# Mutating a nanobody against a peptidoglycan binding domain-containing protein

The starting design was a 117-residue nanobody set against a largely helical surface of a peptidoglycan binding domain-containing protein from Sphingomonadales.

Target: MGPGIATGFLQRSLNALNRNGRDFTEIAVDRQIGGKTLAALQTFLQRRRPDGETILLKAVEALQGARYIKLAEQRPANEAFLYGWLAHRIS

Starting nanobody: QVQLAESGGGLVQPGGSLRLSCSASGGTDDILRMGWYRQAPGKQRELVASILYIFGPFTNYADSVKGRFTISRDNVEKRVYLEMNNLKPEDTAVYYCNAHTLHGSYWGQGTQVTVSS

Residues are numbered sequentially along each chain, not by an antibody scheme. All structures and changes in binding came from computation, not experiment.

The nanobody's CDR1 and CDR2 loops met around the target's Glu53 and Leu57, and two CDR2 phenylalanines lay on hydrophobic patches. CDR3 reached the target's Glu61, Gln64, Tyr68 and Trp85. Each round mutated the baseline, the best design up to that point. Mutations always refer to the nanobody.

## Round 1: p.Phe55Glu and p.Phe58Leu

In CDR2, Phe55 packed against the target's Ala6, Leu10, Leu57 and Val60, and Phe58 against its Leu41, Gln42 and Leu45. The double mutant was expected to be a much weaker binder. It could not be placed reliably. Burying a carboxylate among hydrocarbons was probably costly, though the smaller leucine may have contributed.

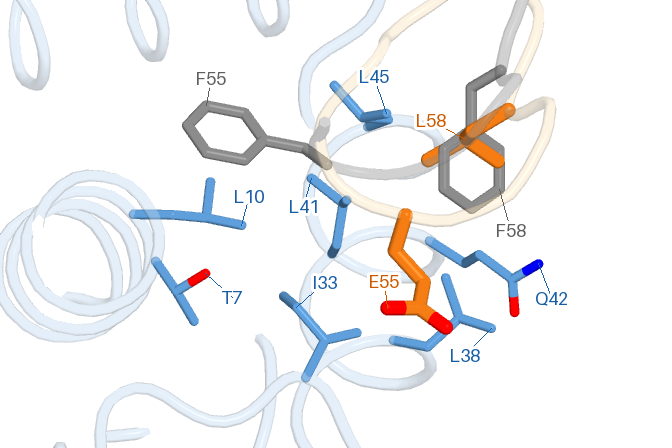
p.Phe55Glu and p.Phe58Leu near target Leu10, Leu41 and Leu45, with old side chains gray, new ones orange and target residues blue. In every panel, a dashed line is a polar contact in that particular model; the text goes by what most predictions agree on, which may be fewer bonds.

## Round 2: p.Arg33Val

Arg33, in CDR1, formed a salt bridge with the target's Glu53 and leaned on its Leu57. Valine proved far inferior by the score. No dependable pose emerged, plausibly because this short, nonpolar side chain offered the carboxylate no partner.

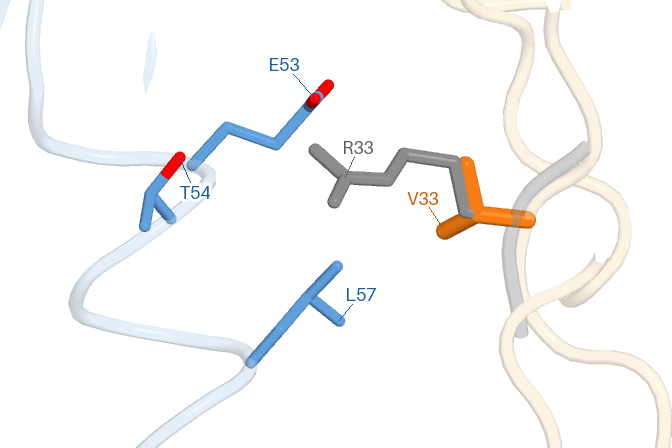
p.Arg33Val, overlaid on the earlier pose, with target Glu53, Thr54 and Leu57.

## Round 3: p.Phe55Trp and p.His103Asn

Phe55 occupied the target's Leu10 patch, while His103 in CDR3 hydrogen-bonded to the target's Tyr68. Expected to be a stronger binder, this variant became the baseline.

Trp55 kept the phenylalanine's contacts, reached the target's Ile33 and hydrogen-bonded to its Thr7. Asn103 traded Tyr68 for bonds to the target's Gln64 and Trp85. A larger ring with an NH donor seemed suited to a greasy patch with a polar rim, but either mutation could have driven the gain.

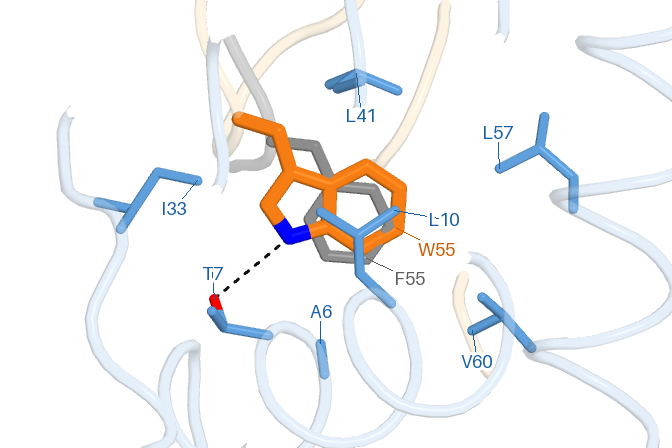
p.Phe55Trp among target Ala6, Thr7, Leu10, Ile33, Leu57 and Val60.

## Round 4: p.Leu52Lys

Leu52, in CDR2, rested against the target's Glu53. With lysine there, the nanobody was expected to be a far weaker binder. Its placement became uncertain despite the opposite charges, perhaps because the nearby target leucines made a poor setting for an ammonium group.

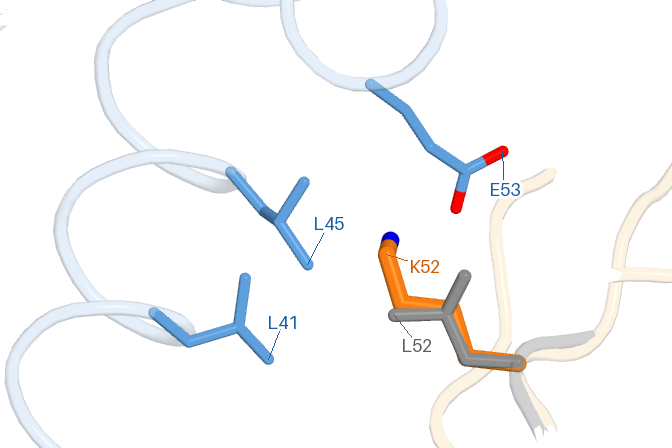
p.Leu52Lys, overlaid on the earlier pose, with target Leu41, Leu45 and Glu53.

## Round 5: p.Arg33His and p.Tyr106Thr

Arg33 engaged the target's Glu53, Thr54 and Leu57, and Tyr106 in CDR3 packed on and hydrogen-bonded to the target's His88. The pair scored about level with the baseline and was not kept.

His33 still hydrogen-bonded to Glu53 and touched Leu57, while Thr106 only grazed the target's Ile90. A suitably placed hydrogen bond could apparently stand in for the salt bridge.

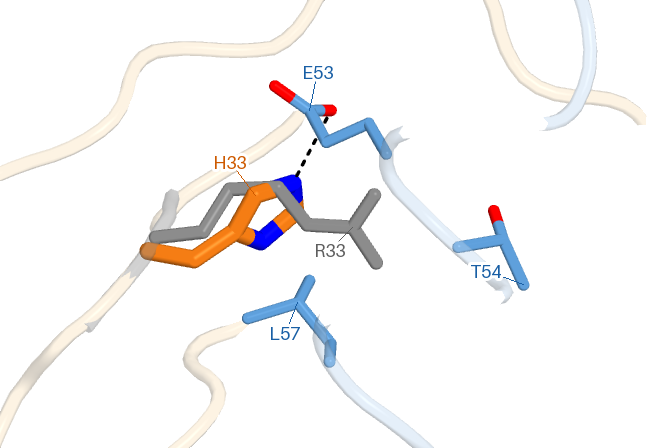
p.Arg33His beside target Glu53, Thr54 and Leu57.

## Round 6: p.Trp55Val, p.His100Trp, p.Leu102Trp and p.Asn103Leu

Trp55 covered its hydrophobic patch. In CDR3, His100 touched the target's Leu57, Leu102 its Val60 and Gln64, and Asn103 bonded to its Gln64 and Trp85. By the score, this combination was far inferior. It yielded no trustworthy pose. Lost packing, crowding and missing hydrogen bonds were all possible causes.

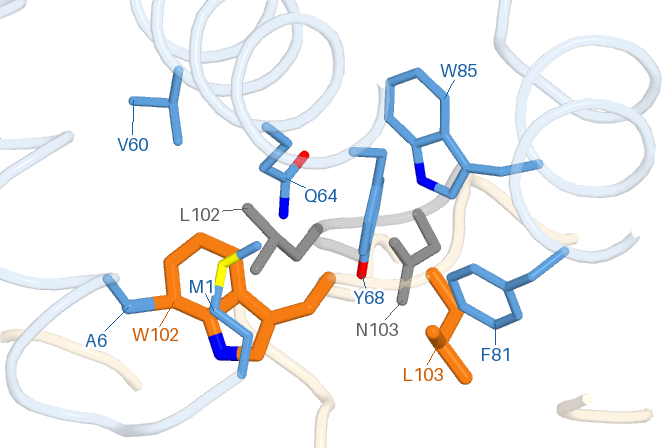
p.Leu102Trp and p.Asn103Leu near target Val60, Gln64, Tyr68 and Trp85.

## Round 7: p.Arg33Tyr and p.Ile54Phe

Arg33 paired with the target's Glu53, whereas Ile54 in CDR2 only brushed the target's Pro3 and Ala6. A much weaker binder was expected from this pair. Its position on the target was unresolved. Tyrosine can donate a hydrogen bond, so its rigid bulk may have misplaced the donor, or Phe54 may have interfered.

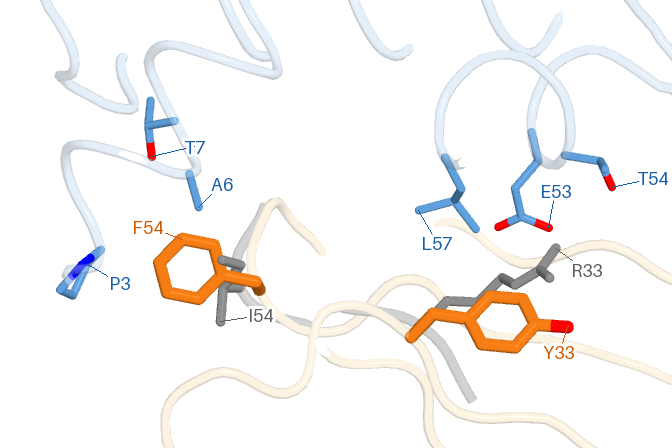
p.Arg33Tyr and p.Ile54Phe with target Pro3, Ala6, Glu53 and Leu57.

## Round 8: p.Trp55Tyr and p.Leu102Val

Trp55 spanned the Leu10 patch and bonded to the target's Thr7, and Leu102 contacted the target's Val60 and Gln64. The variant was markedly inferior by the score. No convincing complex was modelled. Since phenylalanine had fitted at 55, burial of tyrosine's hydroxyl was one suspect, though valine's effect was not separated.

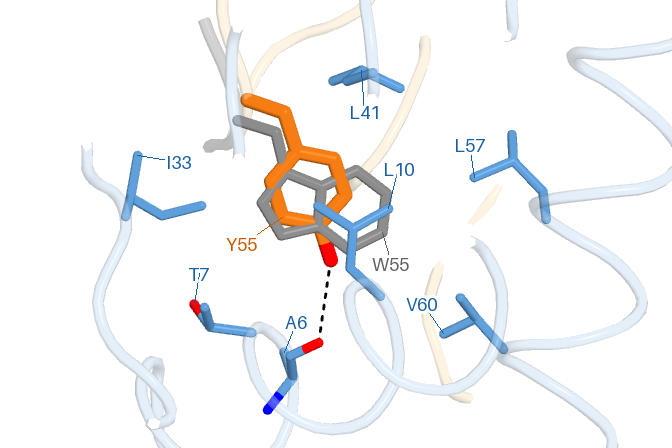
p.Trp55Tyr among target Thr7, Leu10, Ile33, Leu57 and Val60.

## Round 9: p.Leu102Val and p.Gly104Glu

Leu102 lay on the target's Val60 and Gln64, and Gly104 in CDR3 scarcely reached the target's Glu61 and His88. Predicted binding was essentially unchanged, so the baseline stood.

Val102 kept both contacts and added the target's Met1 and Phe9, while Glu104 stayed marginal. This tolerance of valine pointed toward Tyr55 as the trouble in round 8.

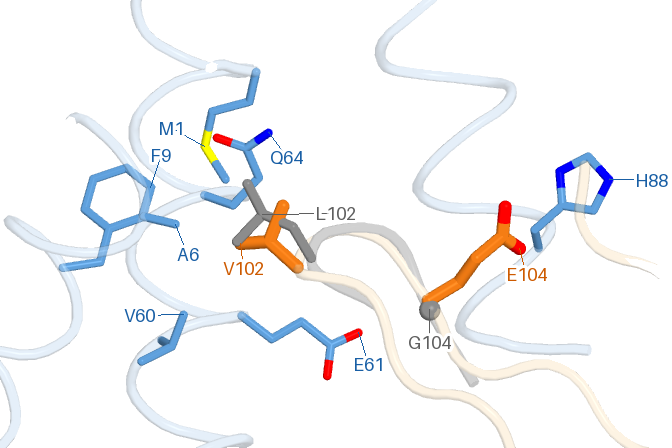
p.Leu102Val and p.Gly104Glu near target Met1, Phe9, Val60, Gln64 and His88.

## Round 10: p.Ser50Ala, p.Phe58Tyr, p.Leu102Phe and p.Tyr106Trp

Ser50 in CDR2 hydrogen-bonded to the target's Glu53, and Tyr106 to its His88. Phe58 packed among target residues Leu38 to Leu45, and Leu102 against Val60 and Gln64. The mutant was expected to be a weaker binder.

Phe102 touched more of the target, and Tyr58 bonded to the Leu38 backbone. However, the hydrogen bonds from positions 50 and 106 disappeared, as did that between Trp55 and the target's Thr7. These losses may have outweighed the gains.

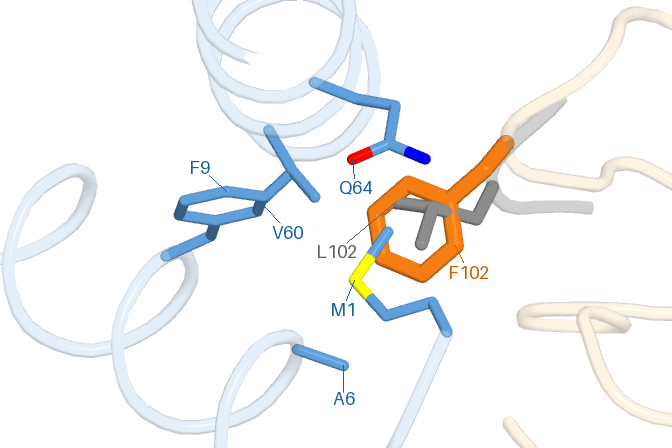
p.Leu102Phe against target Met1, Ala6, Phe9, Val60 and Gln64.

## Round 11: p.Arg33Pro

Arg33 held its salt bridge to the target's Glu53 and a hydrogen bond to its Thr54. Proline left the design far inferior by the score. As with valine, no reliable pose was found. Proline has no donor for Glu53 and may also have distorted the loop.

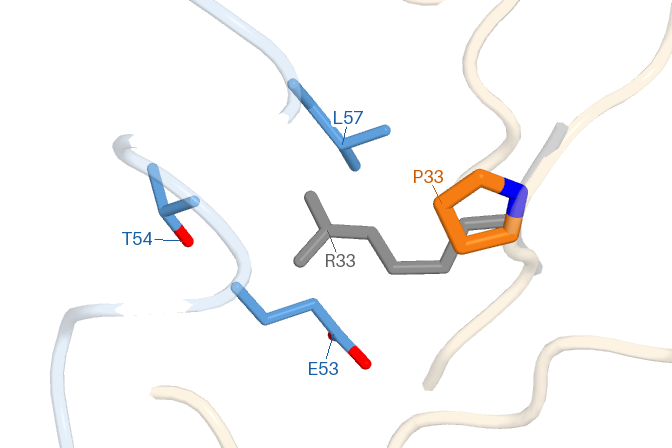
p.Arg33Pro, overlaid on the earlier pose, with target Glu53, Thr54 and Leu57.

## Round 12: p.Gly104Arg

Gly104 made only glancing contact with the target's Glu61 and His88. This single mutation was superior by the score and entered the baseline.

Arg104 packed against His88, which Tyr106 released, and framework Asn60 gained a hydrogen bond to the target's Pro50 backbone. No salt bridge appeared at 104, so the benefit may have come from arginine's flat guanidinium group lying against the histidine.

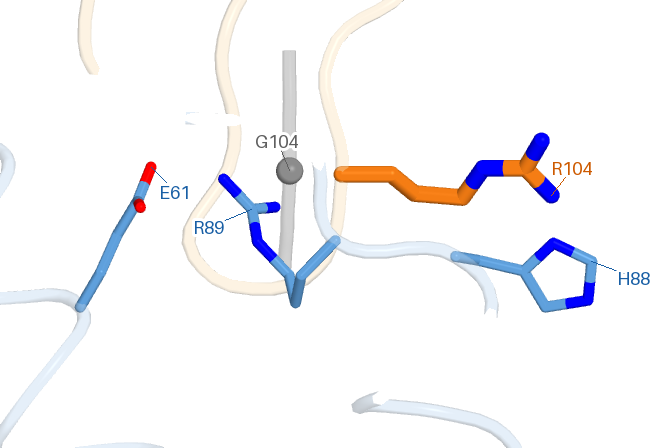
p.Gly104Arg near target Glu61, His88 and Arg89.

## Round 13: p.Tyr53Phe, p.Ile54Met, p.His100Arg and p.Leu102Val

Tyr53 in CDR2 had no steady contact. Ile54 touched the target's Pro3, His100 its Leu57, and Leu102 its Met1, Ala6, Phe9 and Gln64. Together the mutations were expected to make a stronger binder, and all were carried forward.

Arg100 kept Leu57 and formed a salt bridge with the target's Glu61, an attractive but unisolated explanation. Val102 packed on Met1, Val60 and Gln64, while Phe53 and Met54 made little or no contact.

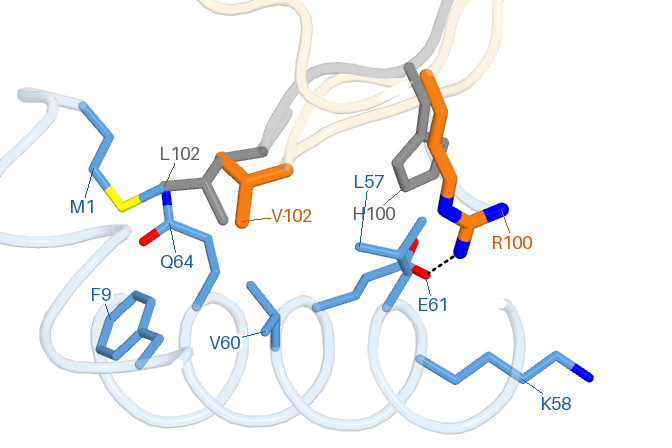
p.Leu102Val and p.His100Arg with target Met1, Leu57, Val60, Glu61 and Gln64.

## Round 14: p.Ile31Leu and p.Ser105Pro

Neither Ile31 in CDR1 nor Ser105 in CDR3 touched the target consistently. The variant was superior by the score and replaced the baseline.

Leu31 remained out of contact and Pro105 just skimmed the target's Glu61, which did little to explain the gain. Elsewhere, Met54 settled on the target's Ala6 and Trp55 on its Thr7. Proline may have steadied CDR3.

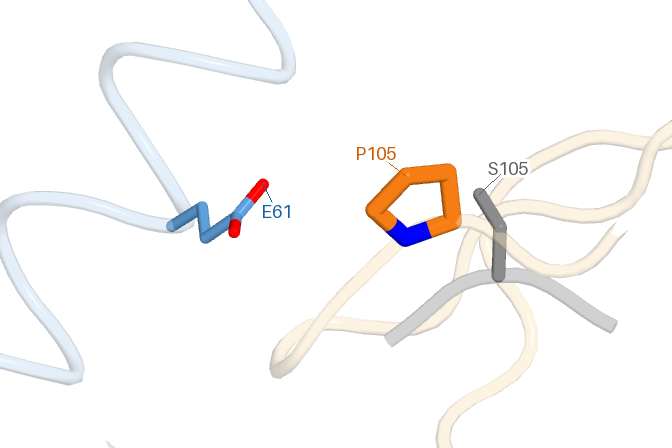
p.Ser105Pro beside target Glu61.

## Round 15: p.Val102Ile and p.Asn103Gly

Val102 packed against the target's Met1, Phe9 and Gln64, and Asn103 hydrogen-bonded to its Gln64 and Trp85. These changes were expected to produce a much weaker binder.

Ile102 lost Phe9, and Gly103 retained only a backbone bond to Trp85. Because position 102 had accepted both leucine and valine, removing the asparagine side chain seemed the likelier cause.

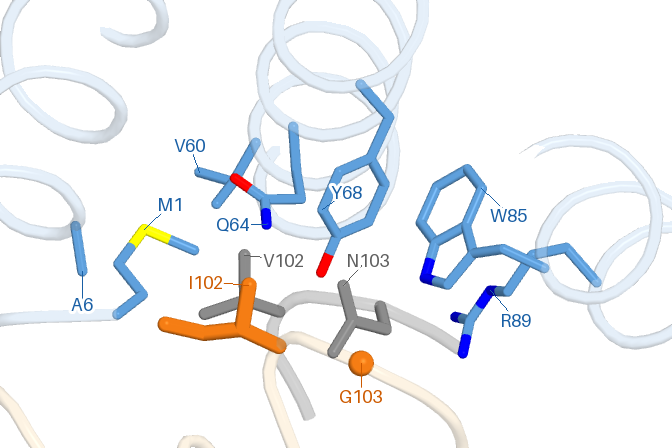
p.Val102Ile and p.Asn103Gly near target Met1, Gln64 and Trp85.

## Round 16: p.Ser50Pro, p.Leu52Glu, p.Trp55Arg and p.Arg104Phe

Ser50 and Leu52 both met the target's Glu53, Trp55 filled the Leu10 patch, and Arg104 lay on the target's His88. The score marked this variant as far inferior. It had no credible pose. An acid beside Glu53 and a charge in the hydrophobic patch were both plausible liabilities.

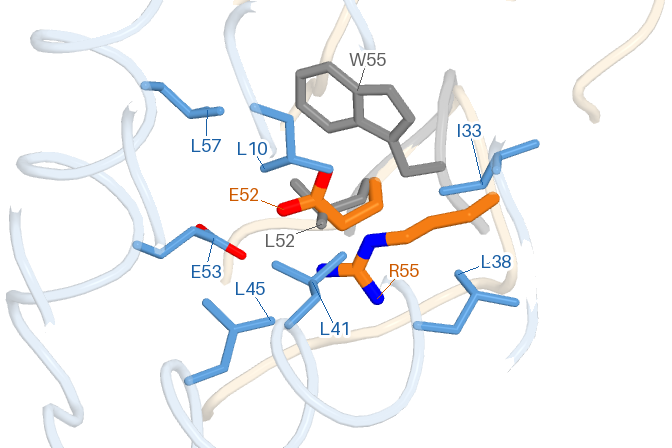
p.Trp55Arg and p.Leu52Glu, overlaid on the earlier pose, with target Leu10, Ile33, Glu53 and Leu57.

## The resulting design and what the predictions favored

The best design came from round 14 and carried the mutations of rounds 3, 12, 13 and 14. It had a confidently modelled interface and was expected to be a much stronger binder than the starting nanobody.

Final nanobody: QVQLAESGGGLVQPGGSLRLSCSASGGTDDLLRMGWYRQAPGKQRELVASILFMWGPFTNYADSVKGRFTISRDNVEKRVYLEMNNLKPEDTAVYYCNARTVNRPYWGQGTQVTVSS

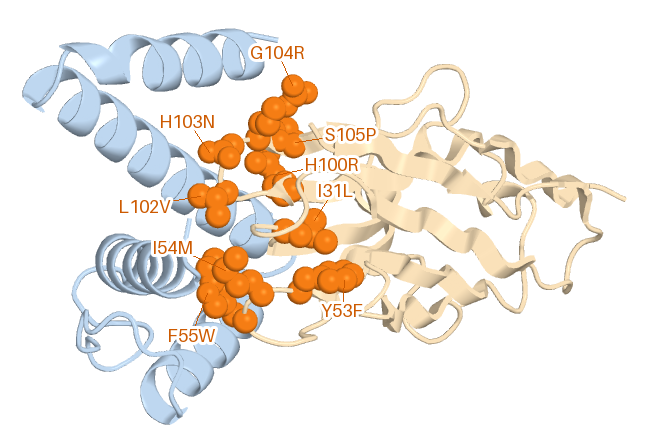
The whole final complex, with the target pale blue, the nanobody pale orange and side chains that differ from the start as orange spheres.

The predictions favored large, mostly nonpolar rings on two patches: nanobody Trp55 over the target's Leu10, Ile33, Leu57 and Val60, and Phe58 among its Leu38, Leu41 and Leu45. Around the target's Glu53, they favored a well-placed donor at nanobody position 33 (arginine, with histidine apparently tolerated), alongside Ser50 and an uncharged Leu52.

In CDR3, the preferred arrangement was Arg100 facing the target's Glu61, valine or leucine at 102, Asn103 bonding to the target's Gln64 and Trp85, and Arg104 against its His88. Of these, only Arg104 was tested alone.

The clearest things to avoid were valine or proline at 33 and lysine at 52. Variants combining several mutations also argued against charged, small or hydroxyl-bearing side chains at 55, and against losing the polar side chain at 103.